Designing a minibinder against NADH-quinone oxidoreductase

The target is a bacterial NADH-quinone oxidoreductase, with this sequence: MEREEVKKRIAEKFGEKVKVAERSPRRIYVYAENDIWVDLADFVFNELDARFDTGAAVDDREGVEVMFFFPFDREHYYLTIKTFAKKPNPELDSISNIIPGAKWIEREIFEMYEVFFRNHPDLRPVLRADTRPKDFYPAKREVKDTHVPPRRRDDGDERADEVEGKPPAGQNP

The starting binder is: DEREKEIIETIIDSVVDDDDEDKELARKILQELLNTDRDEYIVYLEKKKRLFILRFIRDGRGISARVEDQ

The predicted pose of the binder on its target:
């Protein structure tokens, strides 16, 4: 489906409930409020017959932006749907009952960023959390090598002056 | 590859403003995450005066970013 037709059909279906932004010829963003999130995902996947690729999240002080990616491979663009789950206790309706491929990425976002996905068919944490004080070394400048692997300590302490790293995985014991 | 580029650019649009300096640094780091088996990178965005953690979402094959206060 051509990019202009997808934008047209989304605007006809949802009107002012979404904001469509064309960031480039290859990237179209659809911003939606939480209450129409599942309806938007269903329309994109089932009515527009879009392929589901993956998701991403951006965790900020005010909330978590959750994104799902739908490529139109023949037309060479991505349609990305986006919504924002406010803190504290960010929460979103799961799309996994509509789009089974989202099940694992929603679990990852839940574990990493604490976004609770209501009605998820199998929402449980991935065990192996490990955490430890998130010691961060202030990476000096943008030109500094910032390779700092996750630590193996899991006491949850937030000591900023302690930073431990392990080499890239090809170097680990 | 075009898939990785579009995902990276989408995350960059959410993490940094239109400042090209921060974009180039973030883009480079996200591309390294896709080509390595590291779990995360810790980077300081000097213009935003924020530390953020770029983390690989292994099971979903996605990439995410977390912005933390300093």
């Amino acid at each position: 489906m051509e990019r202009e037709e997808v934008k047209k059909r989304i605007a006809e279906k949802f009107g002012e409930k979404v904001k469509v932004a064309e960031r480039s010829p290859r990237r179209i963003y659809v911003y939606a409020e939480n209450d129409i999130w599942v309806d938007l995902a269903d329309f994109v996947f089932n009515e527009l017959d879009a392929r589901f690729d993956t998701g991403a999240a951006v965790d900020d002080r005010e909330g978590v932006e959750v994104m799902f990616f739908f490529p139109f491979d023949r037309e060479h663009y991505y349609l990305t749907i986006k919504t924002f789950a406010k803190k504290p206790n960010p929460e979103l309706d799961s799309i996994s009952n509509i789009i089974p491929g989202a099940k694992w990425i929603e679990r990852e976002i839940f574990e990493m960023y604490e976004v609770f996905f209501r009605n998820h068919p199998d929402l449980r944490p991935v065990l192996r959390a490990d955490t430890r004080p998130k010691d961060f070394y202030p990476a000096k400048r943008e030109v500094k090598d910032t390779h700092v692997p996750p630590r193996r300590r899991d006491d949850g302490d937030e000591r900023a002056d302690e930073v431990e790293g392990k080499p890239p995985a090809g170097q680990n014991p | 590859d075009e898939r990785e580029k579009e995902i990276i650019e989408t995350i960059i649009d959410s993490v940094v403003d239109d400042d090209d300096e921060d974009k180039e640094l973030a883009r480079k780091i996200l591309q390294e995450l896709l080509n390595t088996d590291r779990d995360e990178y810790i980077v300081y965005l000097e213009k935003k005066k924020r530390l953020f953690i770029l983390r690989f979402i292994r099971d979903g094959r996605g990439i995410s970013a977390r912005v933390e206060d300093q």

The binding outcomes here are judged from predicted structures, so both are computed rather than measured.

1. The first candidate makes the replacement R38V in the starting binder, which serves as the template, and predicted binding is essentially unchanged. This loop arginine only grazes target P168, and valine finds no lasting contact. The binder shifts and loses the backbone hydrogen bond from its A65 to target D59. The template keeps R38.

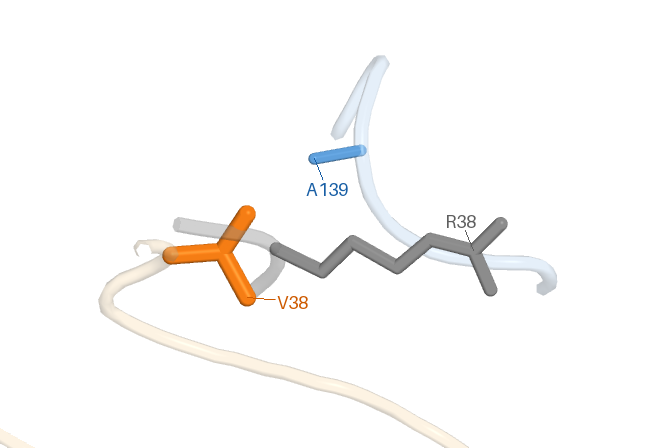
R38V near target A139, with the old binder laid onto the new pose, the old side chain gray, the new one orange and target residues blue. Throughout, dashed lines are the polar contacts of just the one model drawn; the description keeps to bonds found in a majority of the models.

2. With R3N/D39W/I63Q, computed binding goes down. In the template, R3 of helix 1 forms a salt bridge with target D53, loop residue D39 rests against target P150, and I63 of strand 3 skims target G55, A56 and A57. The candidate cannot be placed reliably. Losing the salt bridge may contribute, but the three effects cannot be separated.

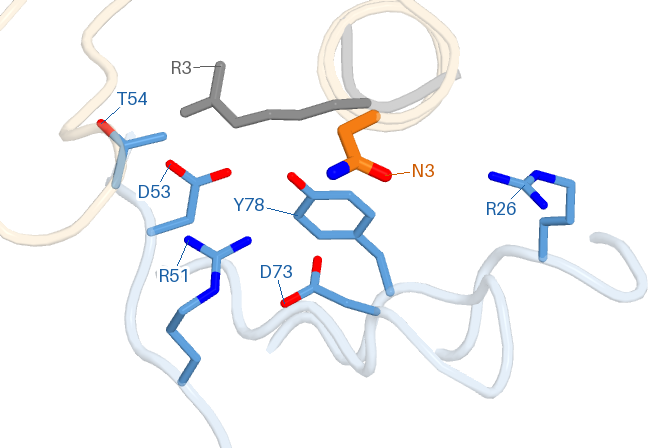
R3N with target R26, R51, D53, T54, D73 and Y78.

3. I63F, in strand 3, is predicted to be advantageous. Like isoleucine, phenylalanine makes only glancing contact with target G55, A56 and A57. The pose shifts, but the contacts do not explain the gain. This candidate becomes the template.

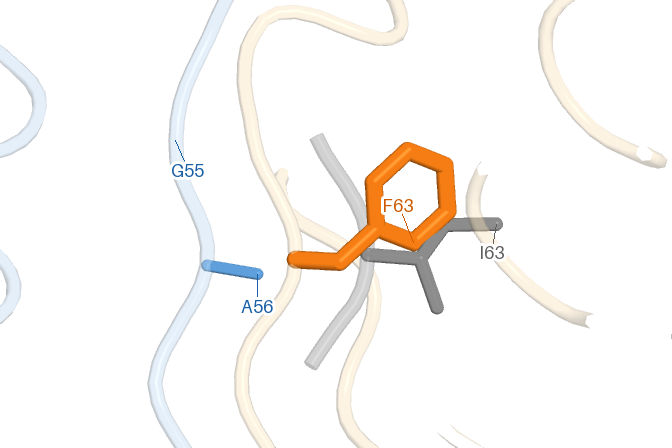
I63F beside target G55 and A56.

4. For E6M/R61K/G62F, predicted affinity is higher. Glycine in strand 3 hardly reaches the target, whereas F62 lies against target G55, A56, W104, I105, E108 and I109. In helix 1, M6 gives up salt bridges to target R26 and R27 but stays against both and Y78. Loop residue K61 retains a backbone hydrogen bond to target T54. Covering a largely nonpolar patch with a ring is a plausible source of the gain, though it is not tested alone. All three replacements are carried forward.

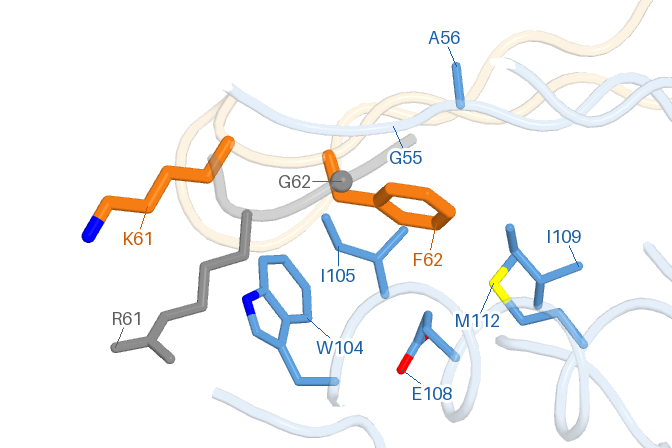
G62F/R61K with target G55, A56, W104, I105, E108, I109 and M112.

5. M6Q/I53R/R58S/V67Y reduces predicted binding. In strand 2, S58 loses arginine's salt bridge to target E108 and its contact with target W104, while position 53 stays off the interface. Binder Q6 hydrogen-bonds to target R27 but leaves R26, and Y67 in strand 3 adds contact with target D60. Binder E9 also loses a salt bridge, and T10 a hydrogen bond. The losses apparently outweigh the additions, and the template stands.

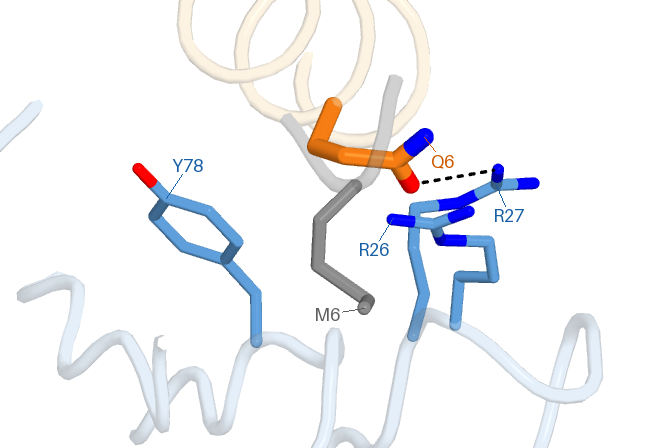
M6Q among target R26, R27 and Y78.

6. A65K is predicted to be severely damaging. The backbone of binder A65 hydrogen-bonds to that of target A57 and D59, pairing strand 3 with a target strand. With lysine, no dependable complex emerges. A long, charged side chain probably cannot fit where the strands meet, so alanine stays.

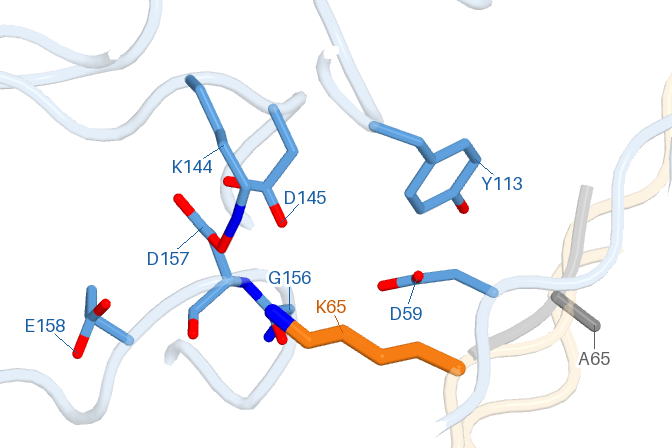
A65K laid onto the earlier pose, near target D59, Y113, K144 and D145.

7. With L51V/F63Y/S64P/R66E, computed binding goes down sharply, and the binder's placement becomes uncertain. Template S64 hydrogen-bonds to target Y113, and R66 forms a salt bridge with target D59; positions 51 and 63 make little or no contact. Proline may distort strand 3, and glutamate may repel the target aspartate, but neither is isolated. None of these replacements is kept.

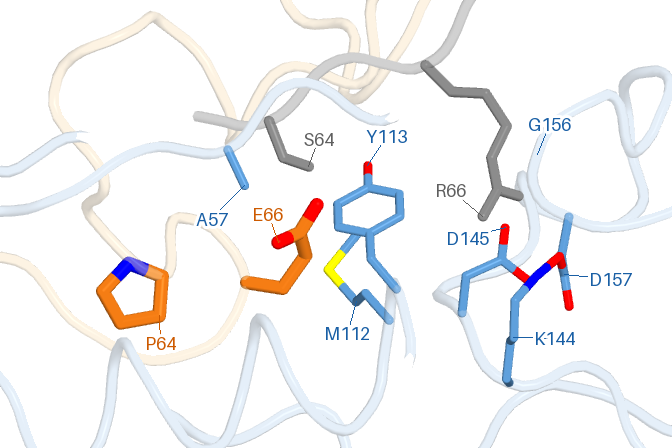
R66E/S64P laid onto the earlier pose, near target A57, M112 and Y113.

8. T10D, in helix 1, gives much lower predicted affinity. Threonine sits against target Y29 and F69 and hydrogen-bonds to Y29. Aspartate keeps the F69 contact and gains a salt bridge to target R27 and a hydrogen bond to target T80, but both it and binder D13 lose contact with Y29. New polar bonds may not repay the cost of stripping water from a charge on this aromatic surface. The template keeps T10.

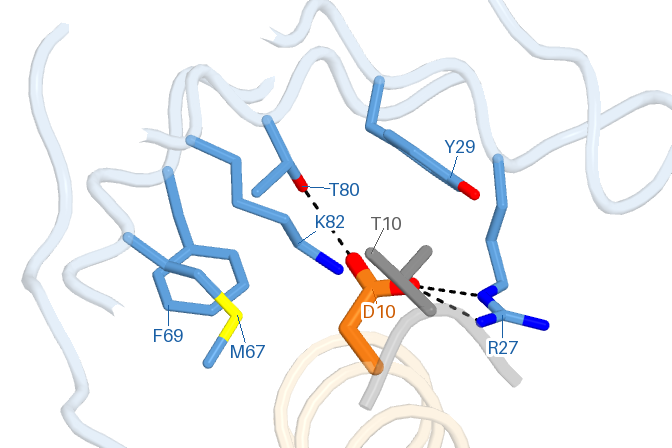
T10D with target R27, Y29, M67, F69, T80 and K82.

9. With D18S/D20E/Y44E/D59K, predicted binding is improved. Binder D59 in strand 2 has no stable partner, whereas K59 forms a salt bridge with target E108 and lies against M112. In strand 1, E44 gains contact with target P150. Loop residue S18 gives up a salt bridge to target R23, and position 20 in helix 2 remains off the interface. Offering a positive charge to an acidic target helix may account for the gain, but the four replacements are tested together, and all enter the template.

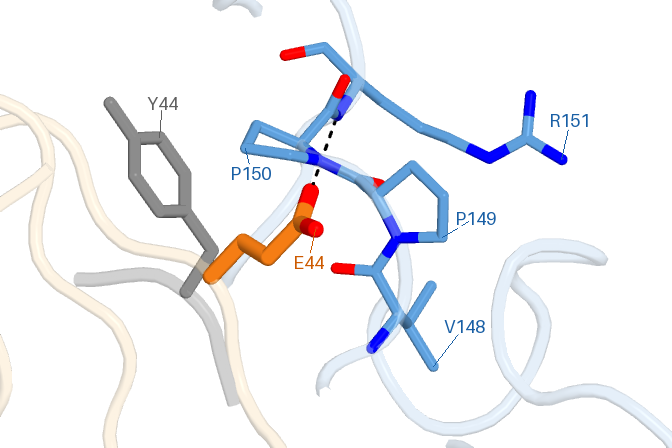
Y44E near target V148, P149, P150 and R151, with the old binder laid onto the new pose.

10. L25R/E32H/I53H/S64M greatly reduces predicted binding. Binder M64 reaches target I109, M112 and Y113 but loses serine's hydrogen bond to Y113 and its contact with A57. Meanwhile binder F62 comes away from target A56 and I109, suggesting that methionine competes with the ring for space. The other new side chains, in helix 2 and strand 2, make no lasting target contact but could disturb the fold. The template is retained.

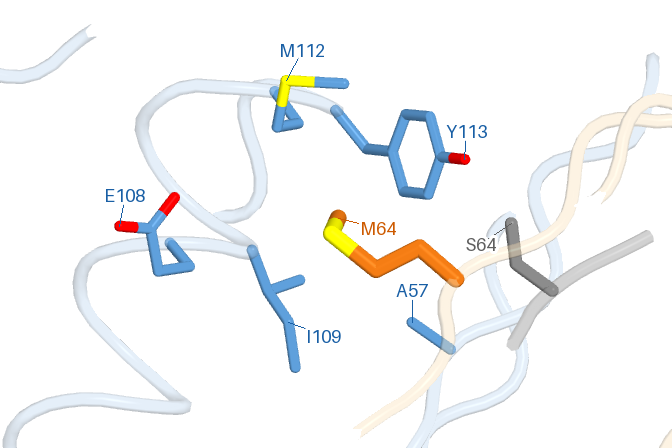
S64M with target A57, E108, I109, M112 and Y113.

11. For I7Q/L25K/I53H/F62K, predicted affinity is far lower, and no trustworthy pose is found. Template I7 in helix 1 touches target T54 and F69, while F62 covers the patch around target A56, I105 and I109. Positions 25 and 53 lie outside the interface. Making two hydrophobic contact residues polar or charged is a likely cause, and the candidate is dropped.

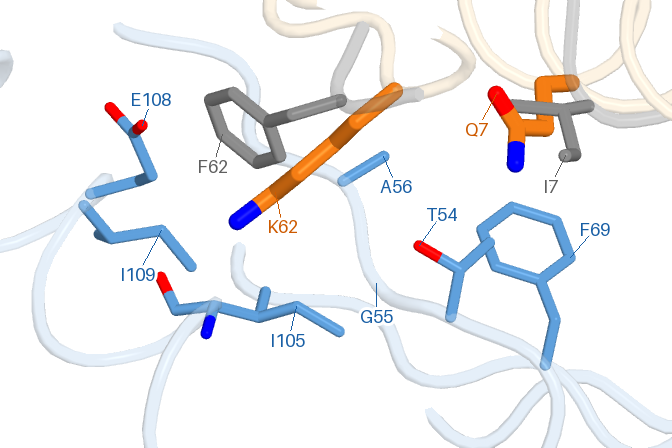
F62K/I7Q laid onto the earlier pose, with target T54, A56, F69, I105 and I109.

12. T10Q/L25F/E40P/K59F is predicted to be highly damaging. The complex is too uncertain to read new contacts from. Phenylalanine cannot preserve the salt bridge from binder K59 to target E108, and glutamine may fit poorly against target Y29 and F69. Binder L25 and E40 have no regular target partners, though replacing them could affect folding. The template stays.

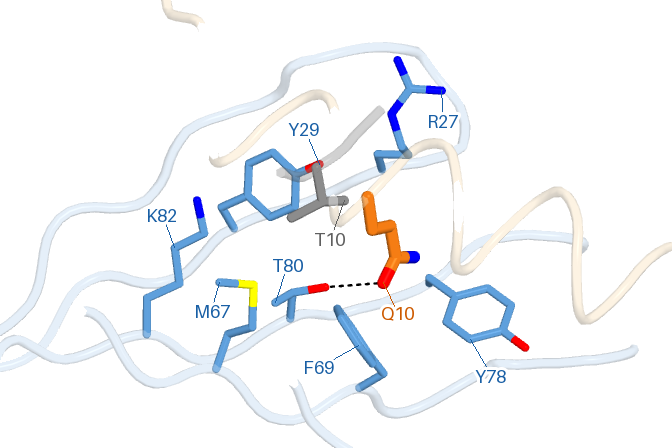
T10Q among target R27, Y29, F69, Y78 and T80.

13. With V43S/V67T/E68K, computed binding falls steeply, leaving no reliable pose. Of the three template residues, only V67 holds the target steadily, through a backbone hydrogen bond to target D59 that threonine could also make. The contacts do not explain this result, and nothing is carried forward.

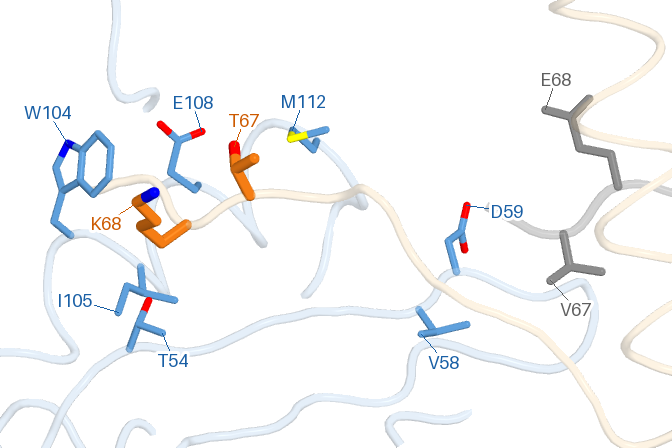
V67T/E68K laid onto the earlier pose, with target residues including V58 and D59.

14. V15F/V67R/Q70L is predicted to be tolerated, with no clear gain. In helix 1, F15 touches target V58 as valine does, and terminal position 70 remains free of the target. Binder R67 keeps the backbone bond to target D59, which needs no particular side chain. Binder S14 loses its hydrogen bond to target K82. The template is unchanged.

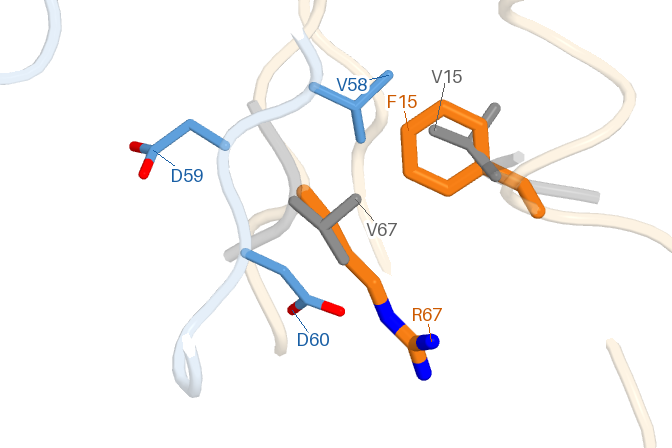
V67R/V15F beside target V58, D59 and D60.

15. M6V/I11F/Y41Q/K59Y leaves predicted binding strongly reduced and the pose unresolved. Valine may fall short of the contacts M6 makes with target R26, R27 and Y78, and phenylalanine may crowd target A56, where I11 of helix 1 rests. Tyrosine at 59 removes the charge that pairs with target E108, while binder Y41 only brushes target A160. Any of these changes could contribute, and none is kept.

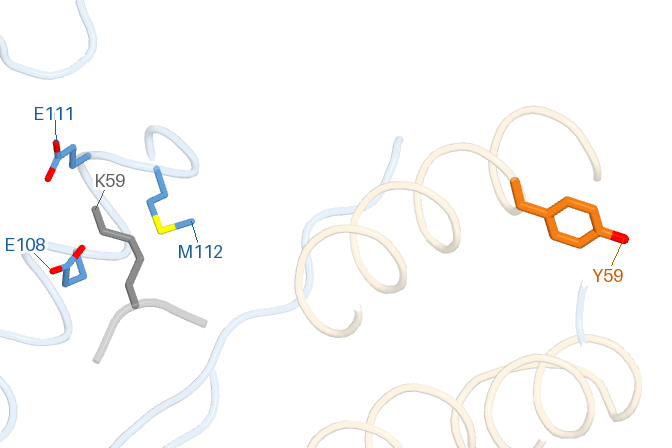
K59Y laid onto the earlier pose, near target E108, E111 and M112.

16. For T10S/Y41D/F63Y/E68R, predicted affinity is much lower, and the binder has no convincing placement. Serine lacks threonine's methyl group and so offers less surface to target Y29 and F69. The other three positions make little or no target contact in the template, so any effect from them may be indirect. The candidate is set aside.

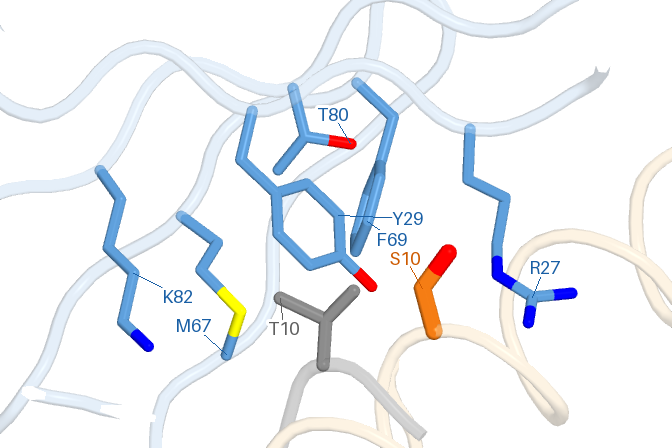
T10S with target R27, Y29, M67, F69, T80 and K82.

17. With T10F/I11V/L45R/R66V, computed binding goes up. Binder F10 keeps the contacts with target Y29 and F69 and extends to R27, Y78 and T80, while the smaller V11 eases away from target A56. Binder V66 still touches target Y113 but gives up the salt bridge to target D59, and binder D69 loses its bridge to target R61. Position 45 in strand 1 stays off the interface. Broader aromatic packing plausibly outweighs these losses, although F10 is not tested alone. All four replacements join the template.

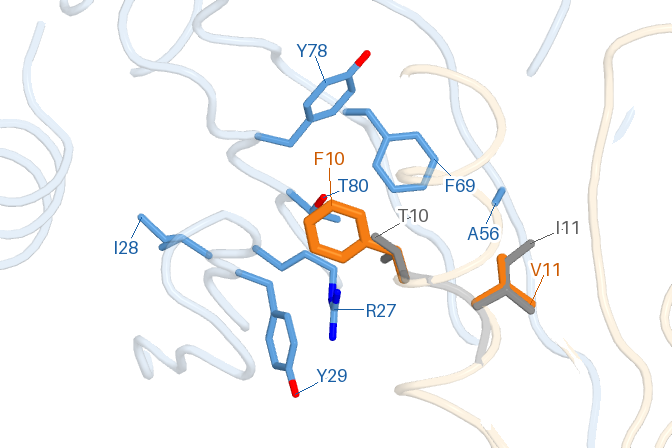
T10F/I11V with target R27, Y29, A56, F69, Y78 and T80, the old binder laid onto the new pose.

18. I7V/F10A/V43I is predicted to be very damaging, and no credible pose remains. Alanine removes the ring lying on target Y29, F69 and Y78, and valine shortens the side chain touching target T54 and F69. Binder V43 in strand 1 has no steady partner on the target. Shrinking two neighbors on one helix face probably leaves this surface poorly covered, and the template stands.

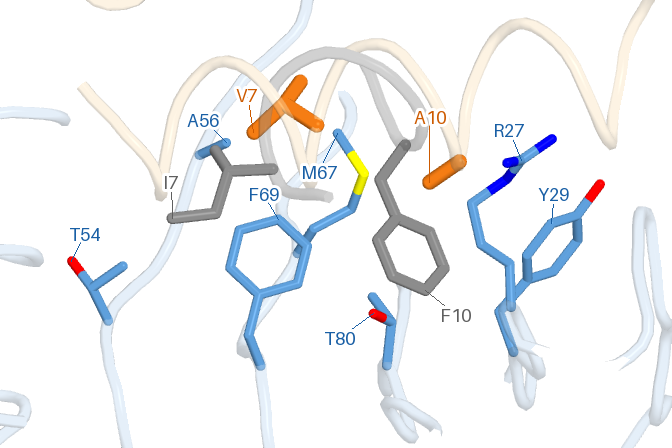
F10A/I7V laid onto the earlier pose, with target R27, Y29, T54, F69 and T80.

The best design overall is candidate 17, with a confidently modelled interface and far better predicted binding than the start. It carries E6M/T10F/I11V/D18S/D20E/Y44E/L45R/D59K/R61K/G62F/I63F/R66V, and its sequence is: DEREKMIIEFVIDSVVDSDEEDKELARKILQELLNTDRDEYIVEREKKKRLFILRFIRKGKFFSAVVEDQ

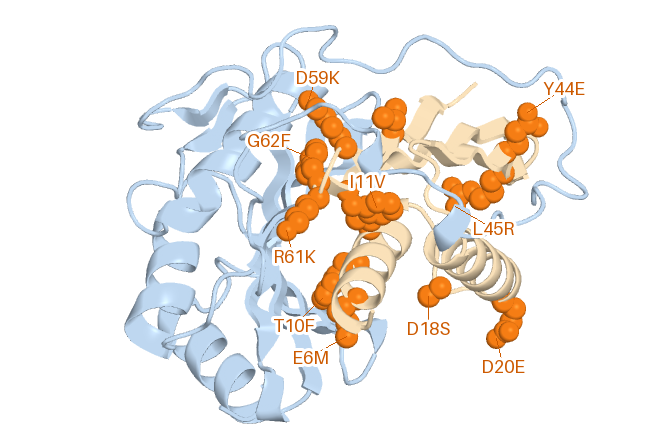
The final complex, with the target pale blue, the binder pale orange and side chains that differ from the start as orange spheres.

The predictions favor a binder that covers two patches with hydrophobic side chains. On helix 1, M6, I7 and F10 lie across the target sheet around Y29, F69 and Y78. On strand 3, F62 sits between target G55 and A56 and the helix bearing I105, I109 and M112. Both rings arrive alongside other replacements, so their individual value is inferred. Phenylalanine at binder position 63 is favored on its own, despite little target contact.

The predictions also favor intact strand pairing, with binder A65 and V67 bonded to the target backbone at A57 and D59, and a small S64 hydrogen-bonding to target Y113. Polar partners surround these contacts. Binder E2, E9 and D13 meet the target arginines R23, R26 and R27, binder R3 meets target D53, binder K59 meets target E108 and E111, and binder S14 hydrogen-bonds to target E65 and K82.

The clearest things to avoid in the binder are aspartate at 10 and lysine at 65, each predicted to be severely damaging alone. Combined replacements also argue, less directly, against smaller or more polar side chains at 7 and 10, lysine at 62, proline or methionine at 64, tyrosine at 63 and aromatic residues at 59.